Student: The target is DNA damage-inducible protein 1-like from Spinacia oleracea.

Target sequence: MGKEAPKTREESTNMMYVDLVVNGRNARAMVDTDASYNFVSEKEARRLGFLLKKGGGSMKSVNSKAKPILGVAEQVEAKLGDWEGKINFTAVNMDDFNLVLGLEFLRASKAVVMPHLNSLLVAGGEGCLVRSTGTPTKTKEKG

Starting binder: QRRRRYPMGLYFVADGKLYYMPAETNEEMDRLLDEVIRTARRRGLTELARVFEEARRRFRAAQ

Structure prediction before any mutation:
Amino acid sequence: MGKEAPKTREESTNMMYVDLVVNGRNARAMVDTDASYNFVSEKEARRLGFLLKKGGGSMKSVNSKAKPILGVAEQVEAKLGDWEGKINFTAVNMDDFNLVLGLEFLRASKAVVMPHLNSLLVAGGEGCLVRSTGTPTKTKEKG
Amino acid sequence: QRRRRYPMGLYFVADGKLYYMPAETNEEMDRLLDEVIRTARRRGLTELARVFEEARRRFRAAQ
């Protein structure tokens, strides 16, 4: 019935973004089904007030050049729609994104991604439907 | 025709892996959502079923 999905990150023209509250502050995250973990840039980790633990294990960069792990923020409070939970973020030096929610988040929140609806259903807790924001499909591709 | 980043269907995580339930037609997607709604109701997950019902309504409106 279901099958393991292929990785599709290299075509990044229509990324799925969600607005959420992380550690009490507003943030915008890219939902990335090709990322095994959640990531945060060093700059965003500072802005959000993350406490980074060094030596929180060895983690590999997902589908990019090998980059050192700066630390891990564990059990960070997050709110997305009506969902509340605690999630981890691996801090790495990255320039293209501030915050990435990967499979680690989708598993924790029991989320269902519905790209055709620009929506994320979050089944953890009471359940809610969250709309993607920021980069709606523009219907134009790069020429 | 426009290219979509993801094929139509539902994407979710089970056993630490991303799974995809395909739907090649609008009718297949509608049936898939109906099955998920019925399962949620049978399990007594009324609020979750309501959220999926809203998702199906939006899917139909987007056609």
């Amino acid at each position: 019935m279901g099958k393991e999905a292929p990785k599709t990150r290299e075509e990044s023209t229509n990324m799925m973004y969600v607005d959420l509250v992380v550690n009490g502050r507003n943030a915008r995250a890219m939902v990335d089904t090709d990322a095994s973990y959640n990531f945060v840039s060093e700059k965003e980790a500072r802005r959000l007030g993350f406490l980074l633990k060094k030596g929180g294990g060895s983690m590999k960069s997902v589908n990019s050049k090998a980059k050192p792990i700066l630390g891990v923020a564990e059990q960070v409070e997050a709110k997305l729609g009506d969902w509340e939970g605690k999630i981890n973020f691996t801090a790495v030096n990255m320039d293209d994104f501030n915050l990435v929610l990967g499979l680690e988040f989708l598993r924790a929140s029991k989320a269902v991604v519905m790209p055709h609806l620009n929506s994320l259903l979050v089944a953890g807790g009471e359940g809610c439907l969250v709309r993607s924001t920021g980069t709606p499909t523009k219907t134009k591709e790069k020429g | 025709q426009r290219r979509r980043r993801y094929p139509m269907g539902l994407y979710f995580v089970a056993d630490g892996k991303l799974y995809y339930m395909p739907a090649e037609t609008n009718e297949e997607m509608d049936r898939l959502l109906d099955e998920v709604i019925r399962t949620a109701r049978r399990r007594g997950l009324t609020e979750l079923a309501r959220v999926f019902e809203e998702a199906r309504r939006r899917f139909r409106a987007a056609q």

All structures and binding outcomes here are computed predictions, with nothing measured in an assay.

What comes of changing the binder's Arg4 to Lys, Glu54 to Asn and Ala55 to Lys?

Tutor: The starting binder has no reliable placement on the target, so its contacts are unknown. This design ranks lower. It cannot be placed either, leaving the loss unexplained, and the start remains the incumbent.

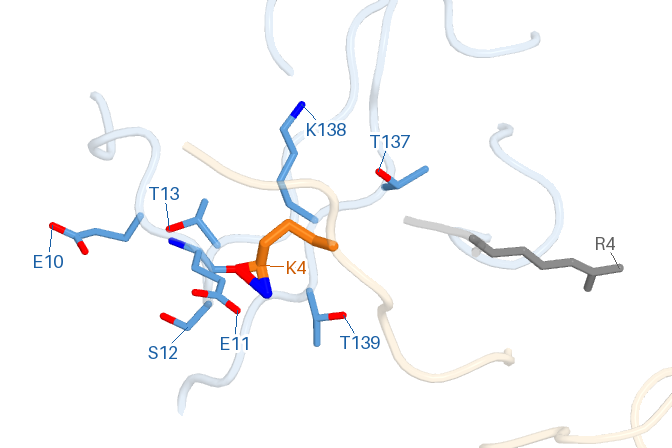
Arg4 to Lys, old side chain gray and new orange, with target residues including Glu10, Glu11 and Lys138 in blue. Only one of the repeated predictions is pictured each time, with dashes for its possible hydrogen bonds; the text goes by what most predictions agree on, which may be fewer bonds.

Student: What about Tyr19 to Leu, in the second strand?

Tutor: Tyr19 has no dependable contacts to compare. The design ranks far higher and becomes the incumbent. Leu19 rests against the target's Lys3 and Glu4, which may help the binder settle into position.

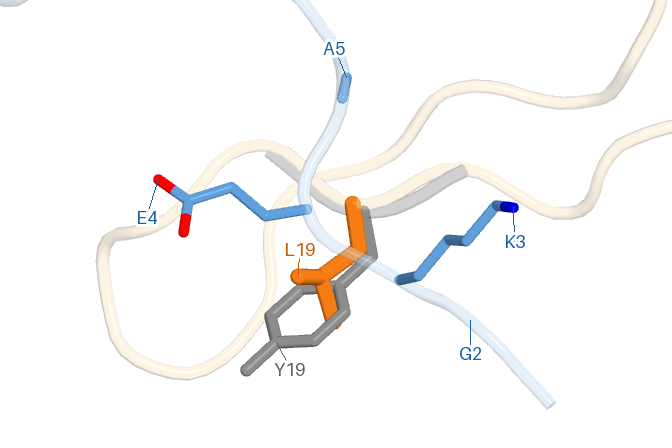
Tyr19 to Leu, with target Lys3 and Glu4.

Student: And Arg2 to Tyr, Arg5 to His and Ala55 to Val?

Tutor: In the opening loop, Arg2 grazes target Glu11 and Thr13, while Arg5 forms a salt bridge with Glu11 and touches Ser12. Ala55, in the second helix, meets target Met114 and Leu129. The predicted loss is large. No reliable placement remains, perhaps through losing the bridge or crowding the helix.

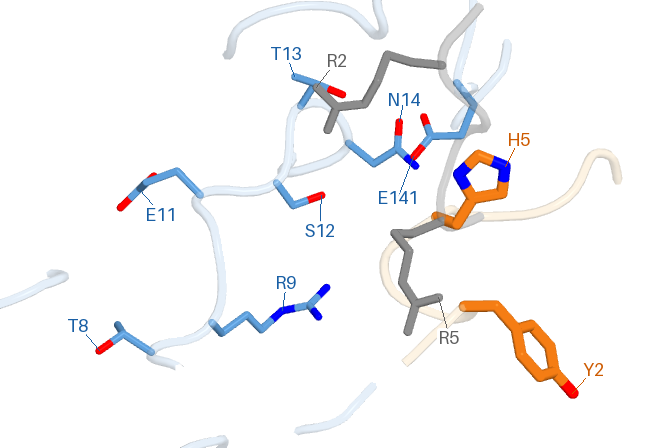
Arg5 to His and Arg2 to Tyr, with target residues including Glu11, Ser12 and Thr13.

Student: How does Leu45 to Asp fare?

Tutor: This loop leucine has no lasting target contact. The design is predicted to bind much more tightly and takes over as incumbent. Asp45 forms a salt bridge with target Lys110, a plausible anchor. The binder shifts, bringing its Met29 onto target Met114 and His116 while giving up some other contacts.

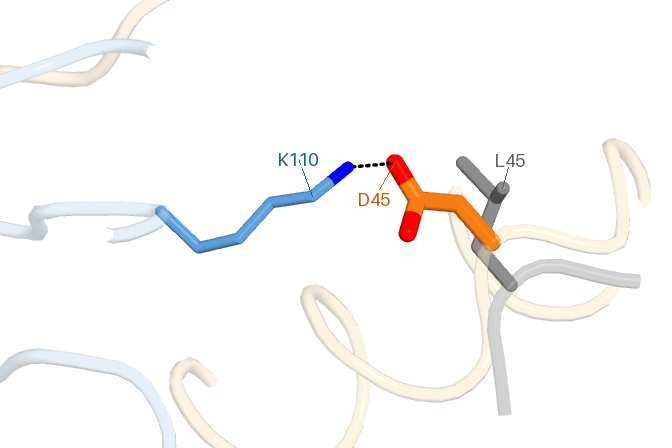
Leu45 to Asp, with target Lys110.

Student: What about Leu18 to Phe, Glu47 to Val and Glu54 to Leu?

Tutor: Leu18, in the second strand, touches target Thr33. In the second helix, Glu47 meets target Lys110 and Ala123, and Glu54 meets Leu121. Predicted binding is improved, and all three carry forward. Phe18 additionally reaches target Leu103, Val47 keeps only Lys110, and Leu54 adds Glu126 and Gly127. The binder shifts, and its Arg58 gains hydrogen bonds to the target. Broader nonpolar packing may help, though no single replacement can be credited.

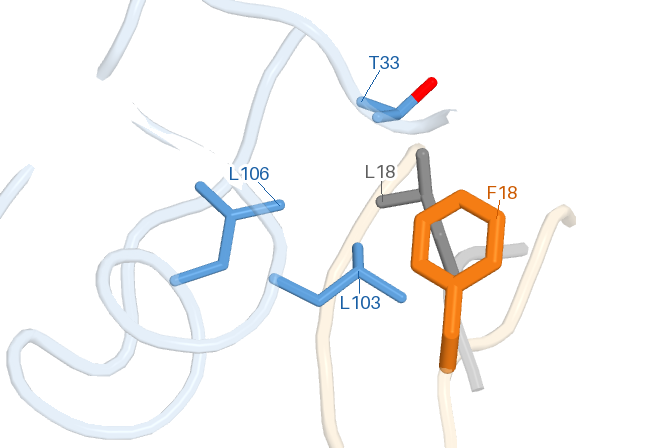
Leu18 to Phe, with target Thr33, Leu103 and Leu106.

Student: What does Tyr11 to Glu do?

Tutor: Tyr11, in the first strand, lies against target Thr33 and Pro115 and makes a backbone-to-backbone hydrogen bond with Val113. Predicted binding is greatly reduced. Glu11 holds no steady contact and the binder sits differently, suggesting that a charged group cannot stand in for the ring.

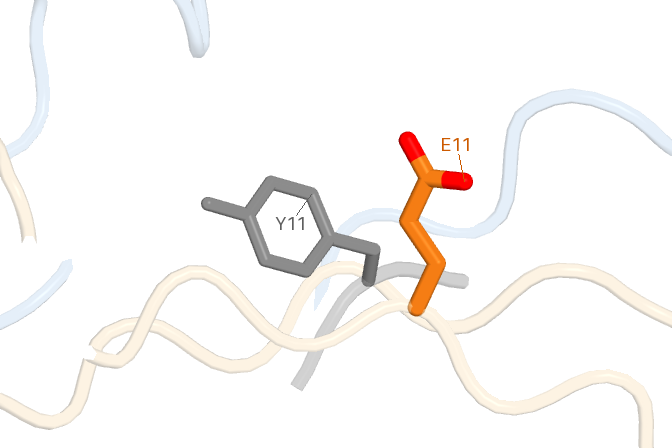
Tyr11 to Glu, with no target residue near enough to draw.

Student: And Gly9 to Ala, in the same strand?

Tutor: Gly9 lightly brushes target Val113 through His116. This design ranks far lower. Ala9 still brushes most of that stretch, but the binder's Met29 leaves target Met114 and His116. Possibly even a methyl group disturbs the fit.

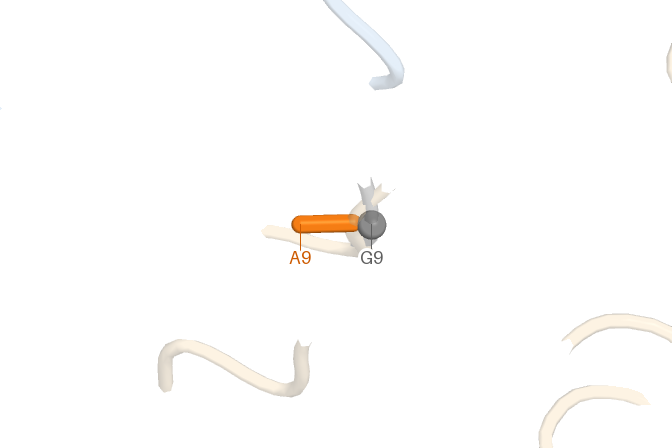
Gly9 to Ala, with no target residue within drawing range.

Student: What happens with Arg5 to Lys, Phe52 to His and Arg58 to Ile?

Tutor: Arg5 grazes target Asn14, and Phe52 meets target Val112. Arg58, in the second helix, lies along target Met114, Leu117 and Leu129, hydrogen bonding to Ser119 and the Leu117 backbone. The predicted effect is strongly negative. Lys5 and His52 keep their partners, while Ile58 touches target Leu121 and Leu129 without hydrogen bonds. Losing those bonds and the Asp45 salt bridge may contribute.

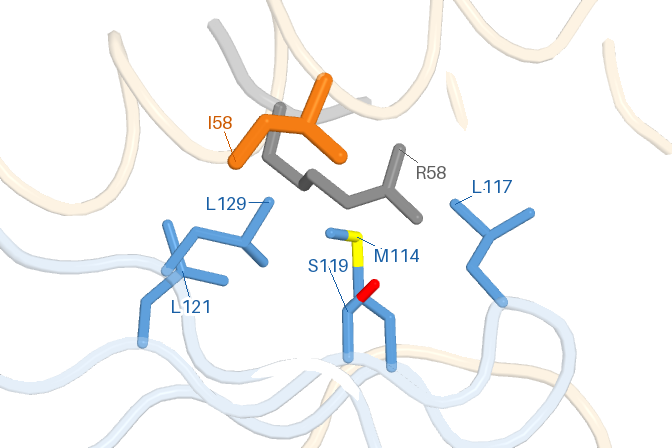
Arg58 to Ile, with target Met114, Leu117, Ser119, Leu121 and Leu129.

Student: How about Leu10 to Ile?

Tutor: Leu10, in the first strand, rests on target Met114. The design is predicted to bind more weakly. Ile10 keeps that contact and adds target Val112, so the contacts alone do not explain the loss.

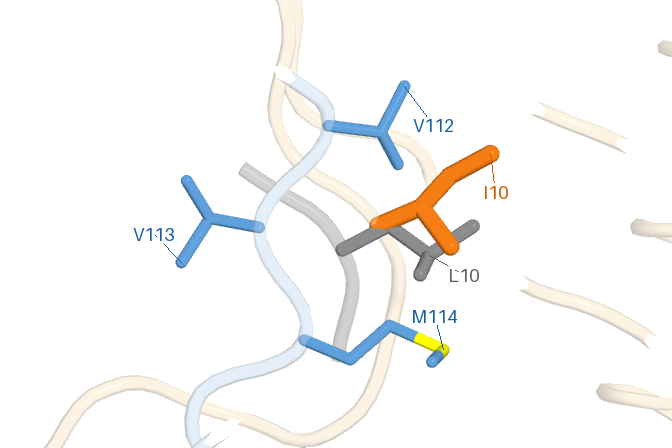
Leu10 to Ile, with target Val112, Val113 and Met114.

Student: And Phe52 to Ser?

Tutor: Phe52 presses on target Val112 from the second helix. The result is a predicted loss. Ser52 scarcely reaches Val112, and the binder shifts, taking its Phe12 off that residue too. Serine probably lacks the bulk to cover this nonpolar spot.

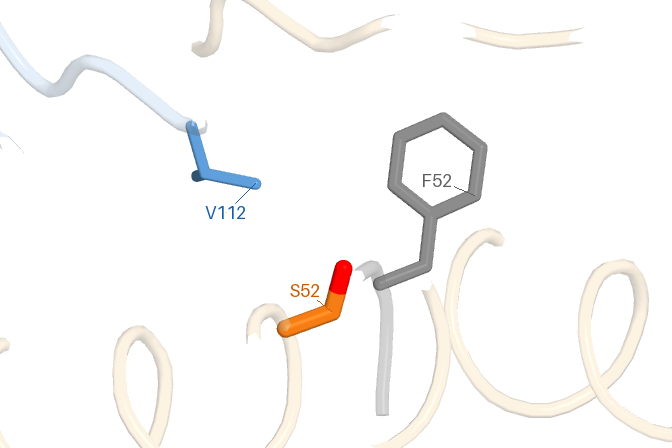
Phe52 to Ser, with target Val112.

Student: What of Phe18 to Gln, Phe52 to Met and Arg58 to Leu?

Tutor: Phe18 covers target Thr33 and Leu103, Phe52 covers Val112, and Arg58 bonds to Leu117 and Ser119. Predicted binding is sharply reduced. On the target, Gln18 retains only Leu103, Met52 retains Val112, and Leu58 only Leu129. The Asp45 bridge also disappears. Thinner packing and lost polar bonds could both matter, but the replacements cannot be separated.

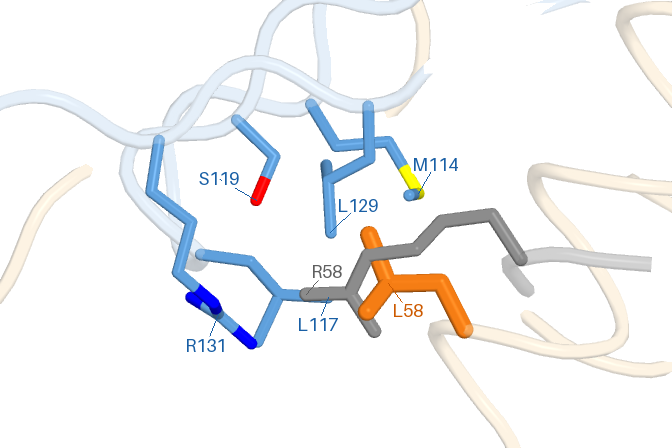
Arg58 to Leu, with target residues including Leu117, Ser119 and Leu129.

Student: How does Leu10 to Val compare?

Tutor: The incumbent's leucine touches target Met114. Valine ranks far lower. It contacts target Val112 and Met114 with the binder shifted. Branching next to the backbone, shared with isoleucine, may fit poorly here.

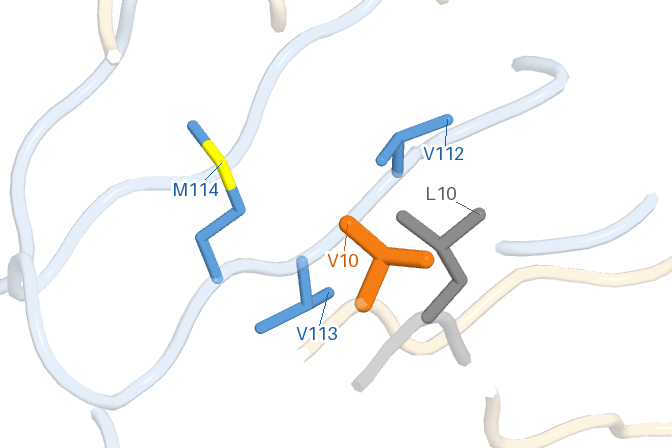
Leu10 to Val, with target Val112, Val113 and Met114.

Student: What about Ala55 to Leu?

Tutor: Ala55 now sits against target Met114 and Leu121. There is a large predicted loss, and the binder can no longer be placed reliably. The helix probably lies too close to the target to admit leucine.

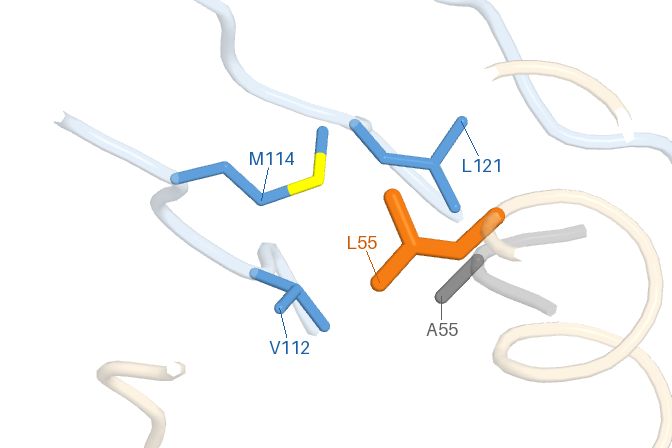
Ala55 to Leu, with target Val112, Met114 and Leu121.

Student: And Leu10 to Ala?

Tutor: This shortens the side chain resting on target Met114. The design is predicted to bind much more weakly. Ala10 only skims target Val112 through Met114, and the shifted binder loses its Asp45 bridge. Leucine's reach seems to help seat the strand.

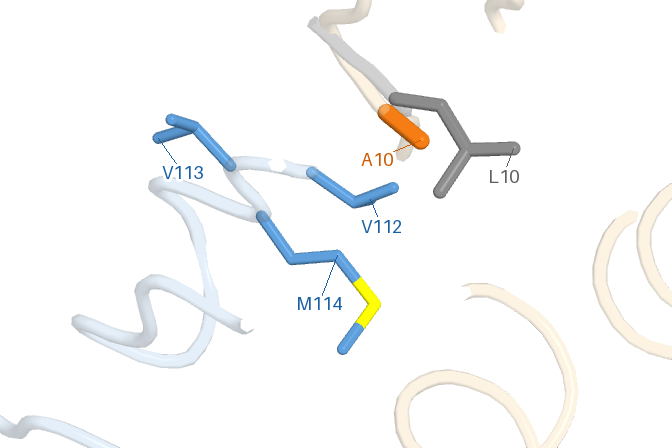
Leu10 to Ala, with target Val112, Val113 and Met114.

Student: What does Phe18 to Tyr do?

Tutor: Phe18 lies against target Thr33 and Leu103. The predicted effect is negative. Tyr18 keeps both and adds a hydrogen bond to Thr33, so the contacts offer no clear cause. Perhaps stripping water from the hydroxyl costs more than the bond returns.

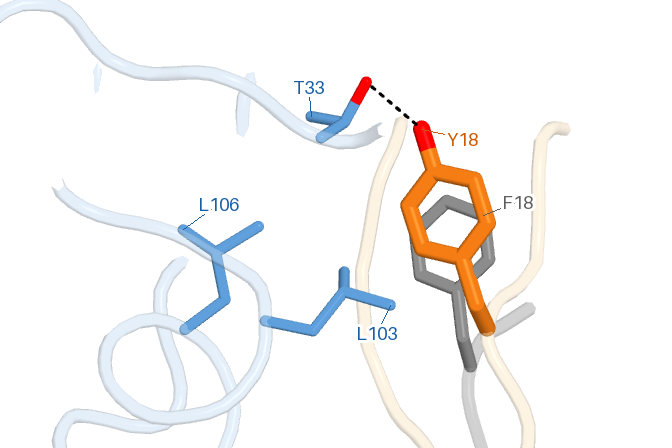
Phe18 to Tyr, with target Thr33, Leu103 and Leu106.

Student: How about Arg4 to Val, Tyr11 to Phe and Asp45 to Ala?

Tutor: Arg4 grazes target Asn14, Tyr11 engages Thr33, Val113 and Pro115, and Asp45 pairs with Lys110. The design ranks lower. Val4 touches target Thr8, Phe11 keeps its partners except Thr33, and Ala45 has no steady contact. The missing salt bridge is one possible cause among several.

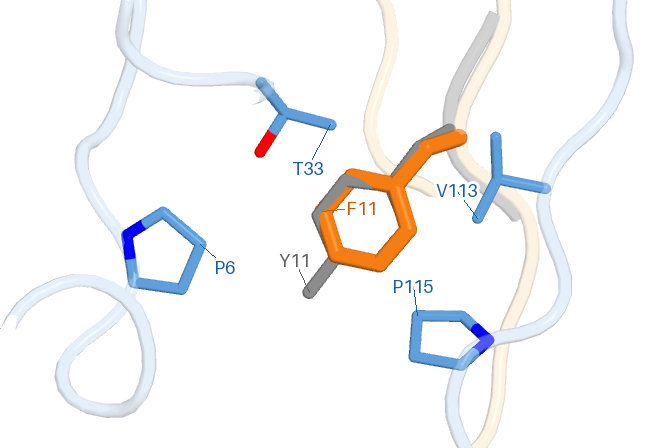
Tyr11 to Phe, with target Pro6, Thr33, Val113 and Pro115.

Student: And Leu10 to Lys?

Tutor: Leu10 offers target Met114 a nonpolar surface. With lysine, predicted binding is greatly reduced. Lys10 makes no lasting contact and the binder lies differently, probably because a charge is unwelcome on that patch.

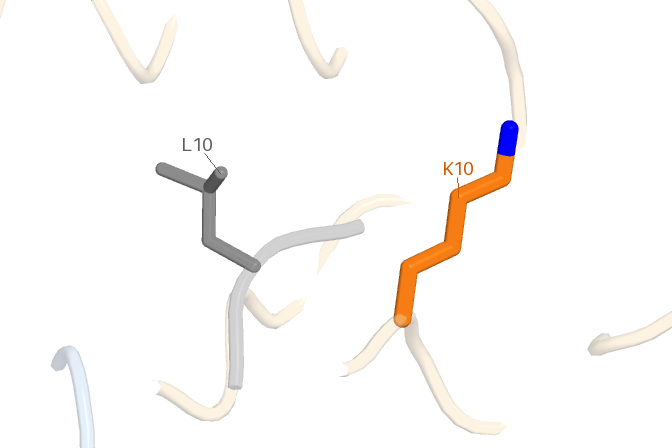
Leu10 to Lys, with no target residue close enough to show.

Student: What comes of Val51 to Leu?

Tutor: Val51, in the second helix, nestles among target Val112, Leu121, Val122 and Ala123. This brings a predicted loss. Leu51 trades Val112 and Val122 for target Gly127 and Cys128, and the binder's Met29 loses its contacts. The longer side chain seems to push the binder aside.

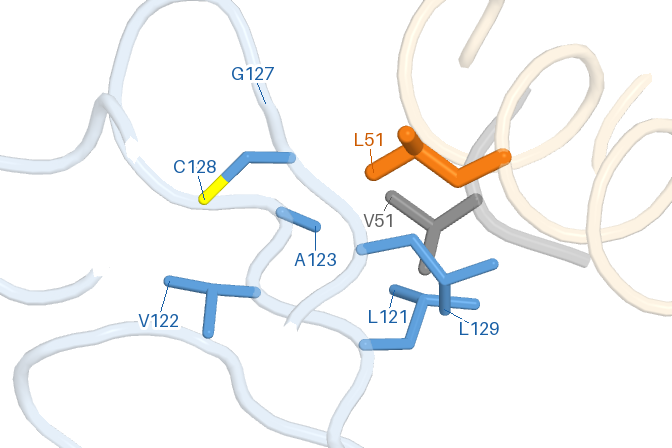
Val51 to Leu, with target residues including Leu121, Ala123, Gly127 and Cys128.

Student: And Val51 to Phe?

Tutor: Valine occupies that same niche beside target Val112 and Leu121. Phenylalanine ranks far lower. No dependable placement remains, consistent with a space too tight for larger residues.

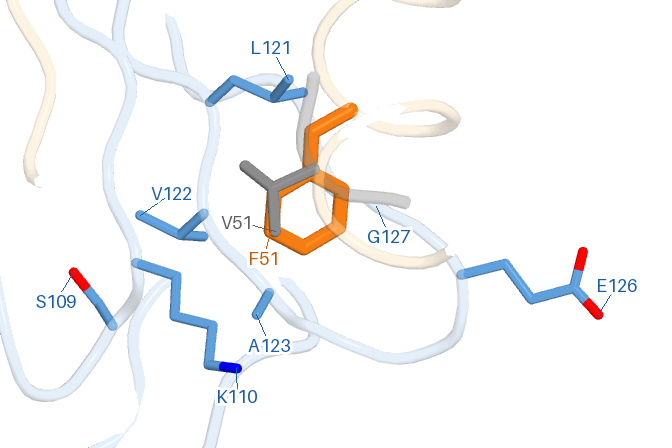
Val51 to Phe, with target residues including Leu121, Val122 and Ala123.

Student: Which design is best overall?

Tutor: The incumbent carrying Tyr19 to Leu, Leu45 to Asp, Leu18 to Phe, Glu47 to Val and Glu54 to Leu. It ranks far higher than the start, with a confidently predicted interface.

Its sequence: QRRRRYPMGLYFVADGKFLYMPAETNEEMDRLLDEVIRTARRRGDTVLARVFELARRRFRAAQ

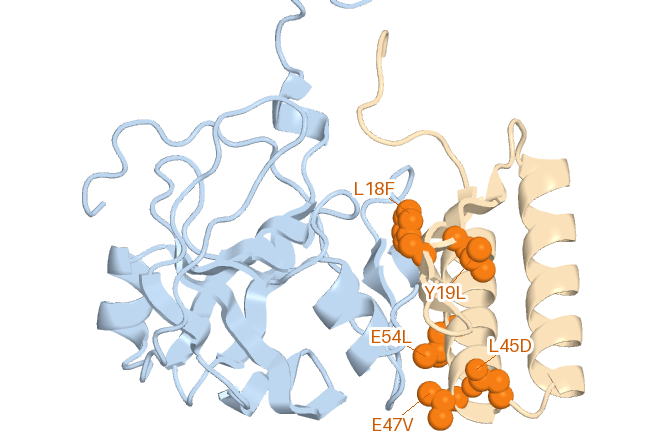
The final complex, target pale blue and binder pale orange, with side chains that differ from the start as orange spheres.

Student: What does this target want from a binder?

Tutor: The predictions favor closely fitted nonpolar cover over target Val112, Met114 and Leu121, supplied by the binder's Leu10, Val51, Phe52 and Ala55. They favor Tyr11 pairing its backbone with target Val113, and Phe18 against Thr33 and Leu103. Around this core, they favor acidic Asp45 facing target Lys110 and probably Arg58 bonding to Leu117 and Ser119, although Arg58 is never replaced alone. Leu19 brings a large predicted gain, yet lies outside the final interface.

They disfavor extra bulk at binder positions 9, 51 and 55, lysine at 10 and glutamate at 11. Shortening or reshaping Leu10, shrinking Phe52 and adding a hydroxyl to Phe18 are also predicted to weaken binding.